Tuning a nanobody against a nucleotidyltransferase domain

The target is a polymerase beta nucleotidyltransferase domain-containing protein from Pseudomonadota.

Target sequence: MNPDVSAAHKLIRCSLPPEAAKLWLFGSRARGDARRWSDIDIAVEPLRRLPPGLLAELREMLAESSLLLDVDLVDLSAASPALRNVIKEEGIAWND

Starting nanobody, numbered sequentially along the chain: EVQLVESGGGLVQAGGSLRLSCVASGIILGNGPMAWYRQPPGNERDWVATIWGSITLYADSVKGRFTVSRDNAKNTLYLQMNSLEPEDTATYYCWDQDHKIWGQGTLVTVSS

Predicted structure:
Amino acid sequence: MNPDVSAAHKLIRCSLPPEAAKLWLFGSRARGDARRWSDIDIAVEPLRRLPPGLLAELREMLAESSLLLDVDLVDLSAASPALRNVIKEEGIAWND
Amino acid sequence: EVQLVESGGGLVQAGGSLRLSCVASGIILGNGPMAWYRQPPGNERDWVATIWGSITLYADSVKGRFTVSRDNAKNTLYLQMNSLEPEDTATYYCWDQDHKIWGQGTLVTVSS
Repeated sequence: MNPDVSAAHKLIRCSLPPEAAKLWLFGSRARGDARRWSDIDIAVEPLRRLPPGLLAELREMLAESSLLLDVDLVDLSAASPALRNVIKEEGIAWND
Repeated sequence: EVQLVESGGGLVQAGGSLRLSCVASGIILGNGPMAWYRQPPGNERDWVATIWGSITLYADSVKGRFTVSRDNAKNTLYLQMNSLEPEDTATYYCWDQDHKIWGQGTLVTVSS
């Protein structure tokens, strides 16, 4: 696993325990066709009401972090039906 | 043996302050992600605050009242809690994401 992917997951999980949300890797890294510099696409599937503003804070923290790759953090509860279907079909759920 | 041990909990009046400590043994805390969680009586464990290096995040319910910090020389994570409210009553746990360990918890009771 790319170190930045592992680091992004770790940081998100520190604030979003598994009982609060399911996390999905999607996009090129989930399909297996990612290039070295491909963005990290992560979807958050809330399992209960999340603290207000948490996802916005996480996006800002990831952007300000030492990660080399850009992280795209998607809220599944706000995603279009088409995007939700793509993530559910192509995405890889984190088992943690 | 790797452990996180919280302390500093107790009974305090609304409006009061407490400082919680989480001391690590068997590991050296670095700049990796650590967090405080709390479990109110009869409820699930809720996120309170996260620290990663110099970056801090807070749940909206505690912003402006709580401050998370880390002292690597003392191998300790802190939570300064000010302007405490009865709704802050919970068992508080520290979490180390790199080592995937929880502390044992320290009870905070805020009376009105």

All structures here are computed rather than measured, so every effect on binding is a prediction.

The first variant changes P to Y at position 33, in the binder's CDR1 loop. The starting design, our initial reference, has no reliable placement on the target, so the proline's contacts are unknown. Relative to that reference, the variant is predicted to bind worse. It has no reliable placement either, leaving the result unexplained, and proline stays.

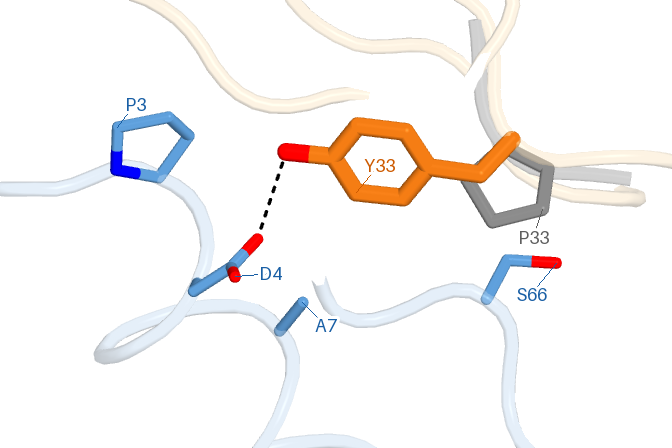
P to Y at position 33, with the old binder laid onto the new pose, the old side chain gray, the new one orange, and target P3, D4, A7 and S66 blue. Dashes in these pictures mark polar contacts in a single prediction; the discussion ignores those that don't recur across predictions.

Next comes I to K at position 55, in CDR2, again with no known contacts beforehand. This variant is predicted to bind far more strongly and becomes the reference. A credible complex appears, with K55 resting against target M61 and hydrogen bonding to the backbone of target E64. Lysine may suit this spot because it pairs a long, greasy stem with a polar tip.

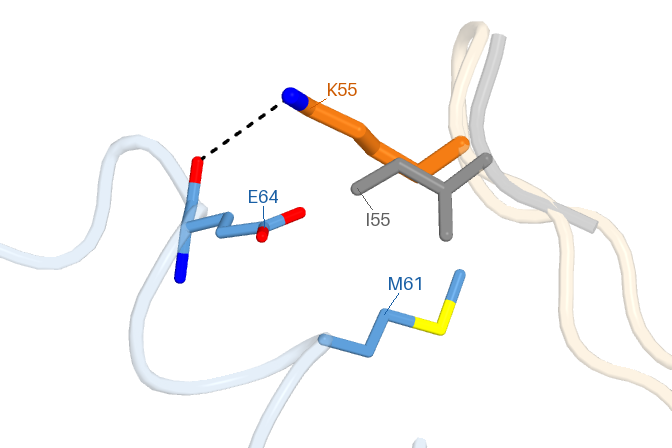
I to K at position 55, with target M61 and E64.

Another variant combines T to L at position 56, in CDR2, with D to H at position 98, in CDR3. T56 grazes target M61, and D98 forms a salt bridge with target K10. The pair greatly impairs predicted binding and is dropped. The binder no longer docks convincingly. Losing the charge pair is a plausible cause, though the leucine could also contribute.

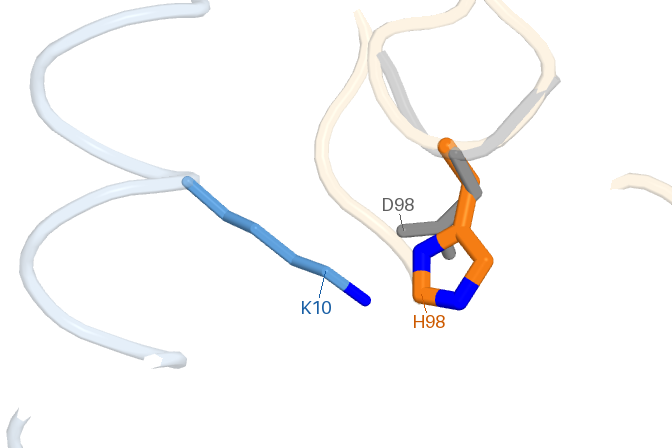
D to H at position 98, laid onto the earlier pose beside target K10.

Now P to L at position 33 comes with D to T at position 98. P33 sits against target K10 and C14, while D98 pairs with that same lysine. The computed verdict is strongly destabilizing, so the reference stands. No dependable pose remains, perhaps because both replacements disturb the area around target K10.

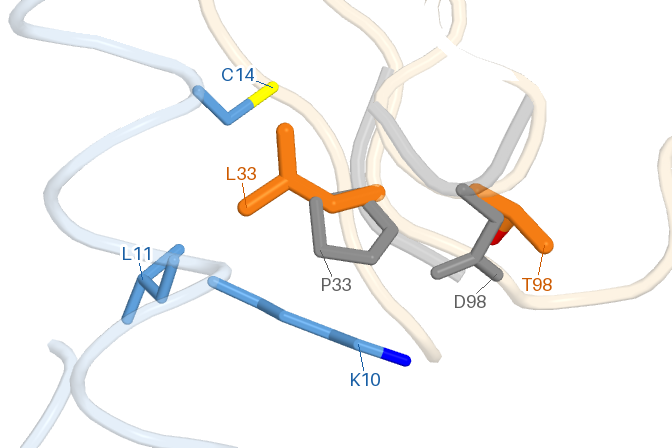
P to L at position 33 and D to T at position 98, laid onto the earlier pose with target K10, L11 and C14.

Within CDR2, S to D at position 54 accompanies L to I at position 57. Binder S54 has no lasting contact, while L57 lies on a target helix at E57, L58 and M61. In the modeled complex, this variant binds far more favorably and becomes the reference. D54 still has no steady partner, and I57 touches the same residues as leucine did. Isoleucine's branching may fit the helix better, but the contacts neither explain the gain nor show which replacement supplies it.

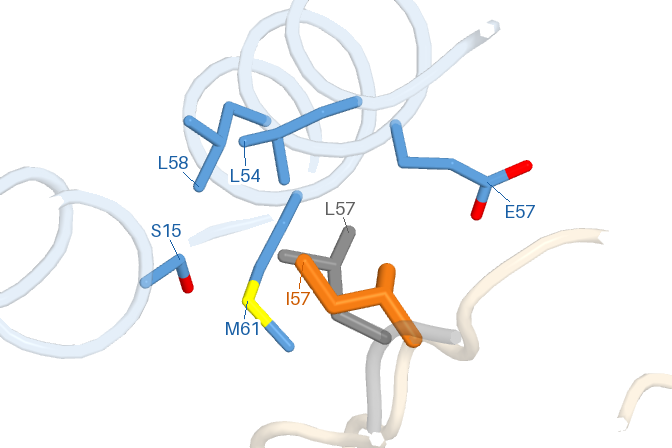
L to I at position 57, with target S15, L54, E57, L58 and M61.

The next replacements are P to D at position 33 and K to I at position 55. P33 now nestles against target K10, L11 and C14, and K55 leans on target M61. Compared with the reference, the variant is expected to bind far worse, and it is set aside. The binder adopts a different pose, with D33 touching and hydrogen bonding to target S80, and I55 against target F26. An acid may be unwelcome beside target L11 and C14, but this variant also undoes the helpful lysine replacement.

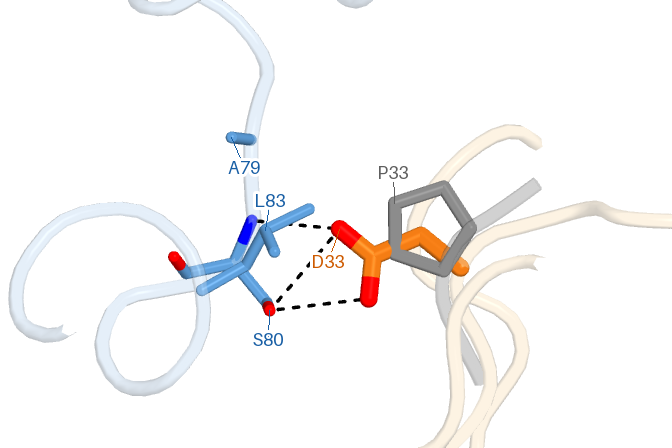
P to D at position 33, with the old binder laid onto the new pose near target A79, S80 and L83.

I to Y at position 51 alters a CDR2 residue with no persistent target contact. The variant is expected to bind more strongly and takes over as the reference. Y51 makes no steady contact either, and binder K55 stops resting on target M61. The contacts do not explain the improvement, which may come indirectly from the loop's shape.

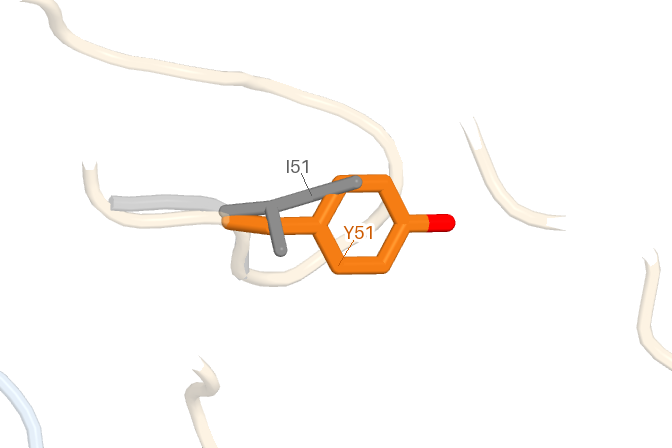
I to Y at position 51, with no target residue near enough to draw.

D to E at position 98 lengthens the acid that pairs with target K10. The replacement leaves predicted binding about where it was, and D98 stays. E98 forms the same salt bridge, suggesting that charge matters more here than exact reach.

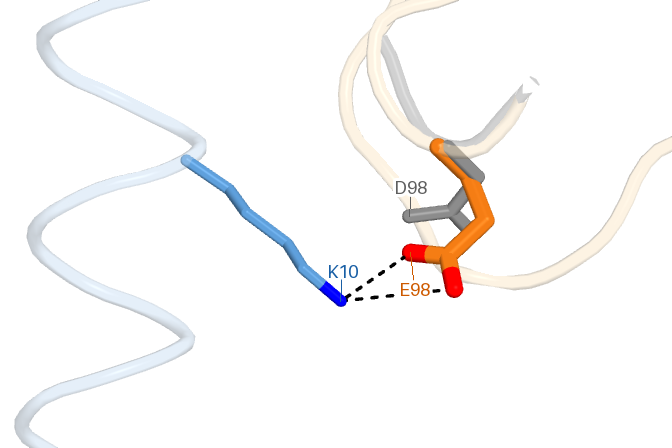
D to E at position 98, with target K10.

I to G at position 57 removes the side chain lying across target E57, L58 and M61. The prediction is that this destabilizes binding, so isoleucine is kept. Glycine only brushes target E57 and M61. Elsewhere, binder W47 picks up target E57, W52 reaches target L62, and T50 trades target C14 for M61. This reshuffling apparently cannot replace a hydrophobic side chain on the helix.

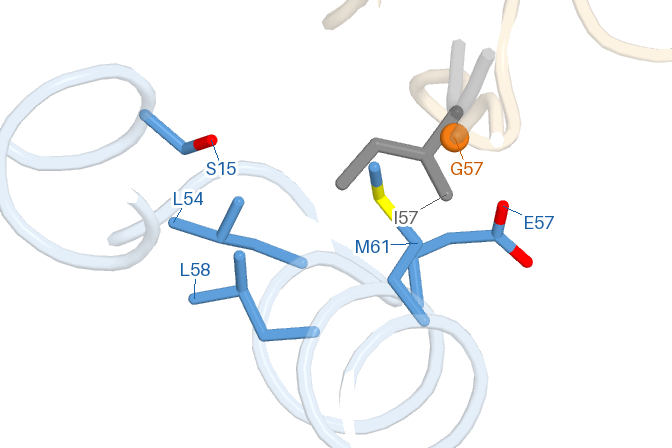
I to G at position 57, with target S15, L54, E57, L58 and M61.

A to V at position 35 enlarges a CDR1 residue that lightly touches target C14. In the model, the variant binds far less favorably and is discarded. It finds no trustworthy pose, which suggests there is too little room for valine's branched side chain.

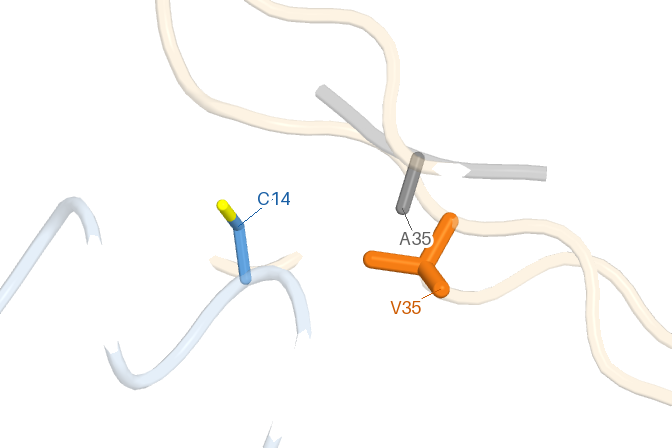
A to V at position 35, with target C14.

P to K at position 33 replaces the ring that meets target K10, L11 and C14. Against the reference, the variant is predicted to bind far worse, and proline remains. The binder's placement becomes uncertain. A long, positive side chain plausibly fits this patch poorly and is repelled by target K10.

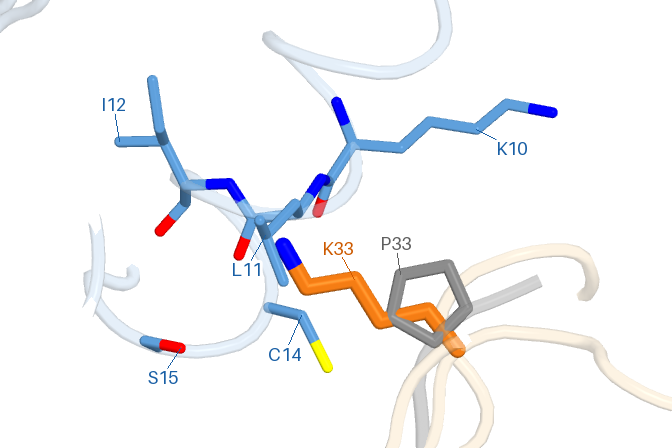
P to K at position 33, laid onto the earlier pose with target K10, L11, I12, C14 and S15.

M to N at position 34, in CDR1, is paired with Y to I at position 51. M34 skims target C14, and Y51 has no regular partner on the target. The variant is predicted to bind less strongly and is not kept. N34 still skims C14, I51 has no steady contact, and binder K55 returns to target M61. Giving up the beneficial tyrosine could account for the decline, so the effect of asparagine is unclear.

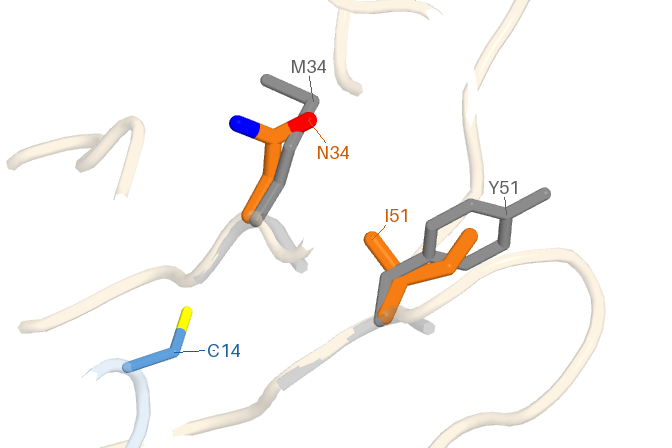
M to N at position 34 and Y to I at position 51, with target C14.

P to F at position 33 puts an aromatic ring where proline touches target K10, L11 and C14. It impairs modeled binding, and the reference is unchanged. F33 keeps target K10 and L11 but exchanges C14 for A7, while binder W52 loses target M61. The larger ring seems to unsettle the fit around it.

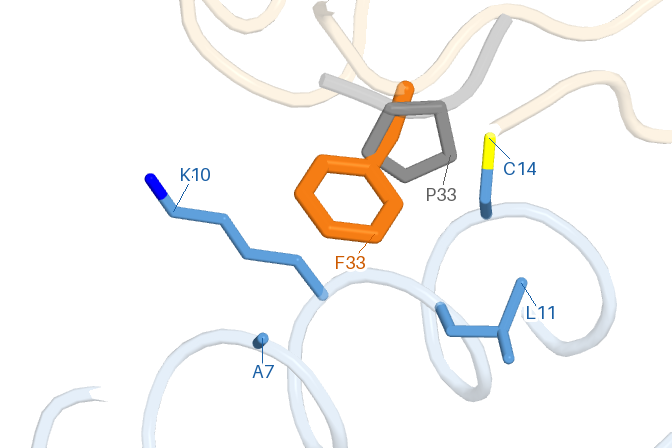
P to F at position 33, with target A7, K10, L11 and C14.

P to A at position 33 comes together with Y to D at position 58, in CDR2. Proline contacts target K10, L11 and C14, and Y58 just reaches target E57. The computed effect is strongly destabilizing, and neither replacement is kept. A33 holds target L11 and C14 but loses K10, and D58 has no steady contact. Reduced packing, repulsion from the acidic target E57, or both could be responsible.

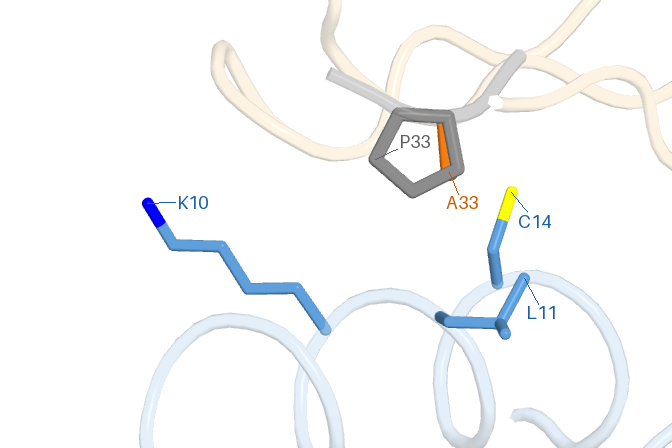
P to A at position 33, with target K10, L11 and C14.

Y to Q at position 58 changes only the residue that grazes target E57. In the modeled complex, the variant binds about as favorably as the reference, which stays. Q58 keeps the glancing contact, and binder K55 gains one with target E64. The aromatic ring appears dispensable here.

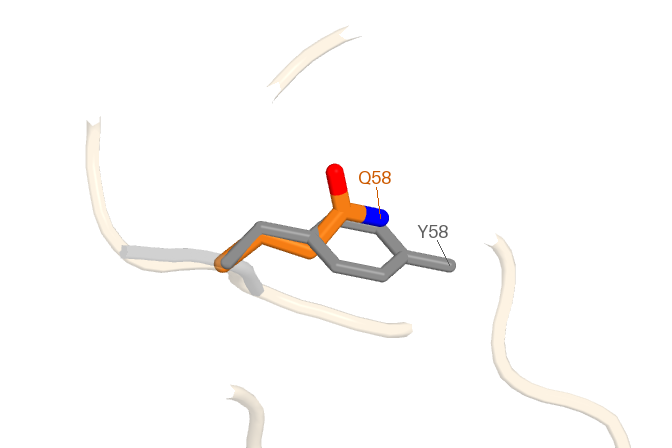
Y to Q at position 58, with no target residue near enough to draw.

W to Y at position 52 shrinks a CDR2 side chain that spans target L11, M61, S65 and L67. Relative to the reference, the variant is expected to bind worse, so tryptophan stays. Y52 retains target L11 and M61 but misses S65 and L67, likely because its ring covers less surface.

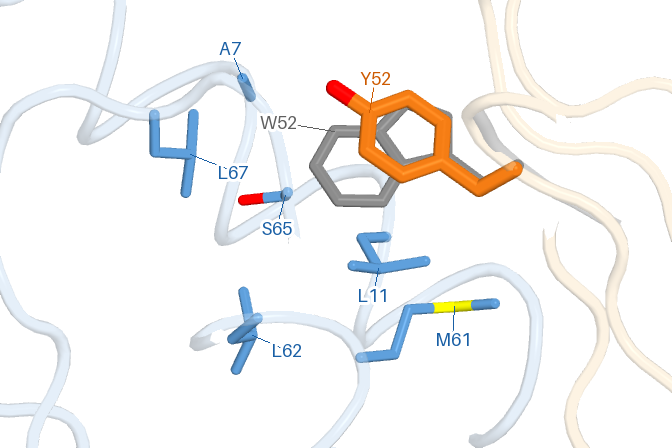
W to Y at position 52, with target A7, L11, M61, L62, S65 and L67.

W to L at position 52 swaps the same tryptophan, with the same partners, for an aliphatic residue. This variant is predicted to bind far less strongly and is dropped. Leucine also keeps only target L11 and M61, and binder P33 additionally loses target L11. Tyrosine's milder penalty suggests that a flat aromatic face matters alongside size.

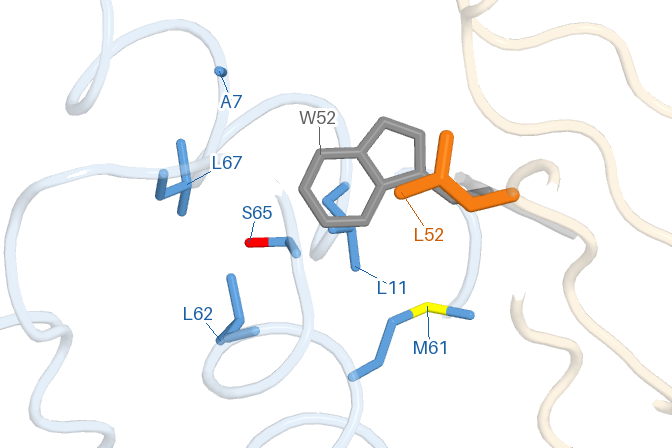
W to L at position 52, with target A7, L11, M61, L62, S65 and L67.

The best design carries I to Y at position 51, S to D at position 54, I to K at position 55 and L to I at position 57, all in CDR2. It has a confidently modeled interface and is predicted to bind far better than the start.

Final sequence: EVQLVESGGGLVQAGGSLRLSCVASGIILGNGPMAWYRQPPGNERDWVATYWGDKTIYADSVKGRFTVSRDNAKNTLYLQMNSLEPEDTATYYCWDQDHKIWGQGTLVTVSS

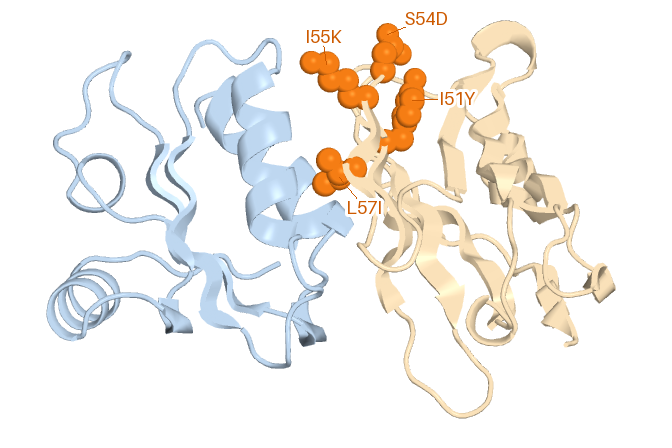
The whole final complex, with the target pale blue, the binder pale orange and the side chains that differ from the start as orange spheres.

The predictions favor a binder that fits closely over the target's helices. That means compact proline at position 33 against target K10, L11 and C14, broad tryptophan at 52 across target L11, M61, S65 and L67, and a branched hydrophobic residue at 57 on target E57, L58 and M61. Either acid at position 98 serves to pair with target K10. Y51 and K55 are favored despite lacking steady contacts in the final model, while the value of D54 cannot be separated from that of I57.

Other modeled contacts come from positions that were never varied. Binder Y37, T50, W95 and Q97 gather around target C14, and W47 covers target S15, P51 and L54. Binder E44 and K63 form salt bridges with target R48 and E57, respectively.

The predictions argue against bulky or positively charged residues at position 33, extra bulk at 35, smaller side chains at 52 and glycine at 57. Removing the acid at 98 or adding one at 33 or 58 also looks risky, though those replacements appear only in combination with others.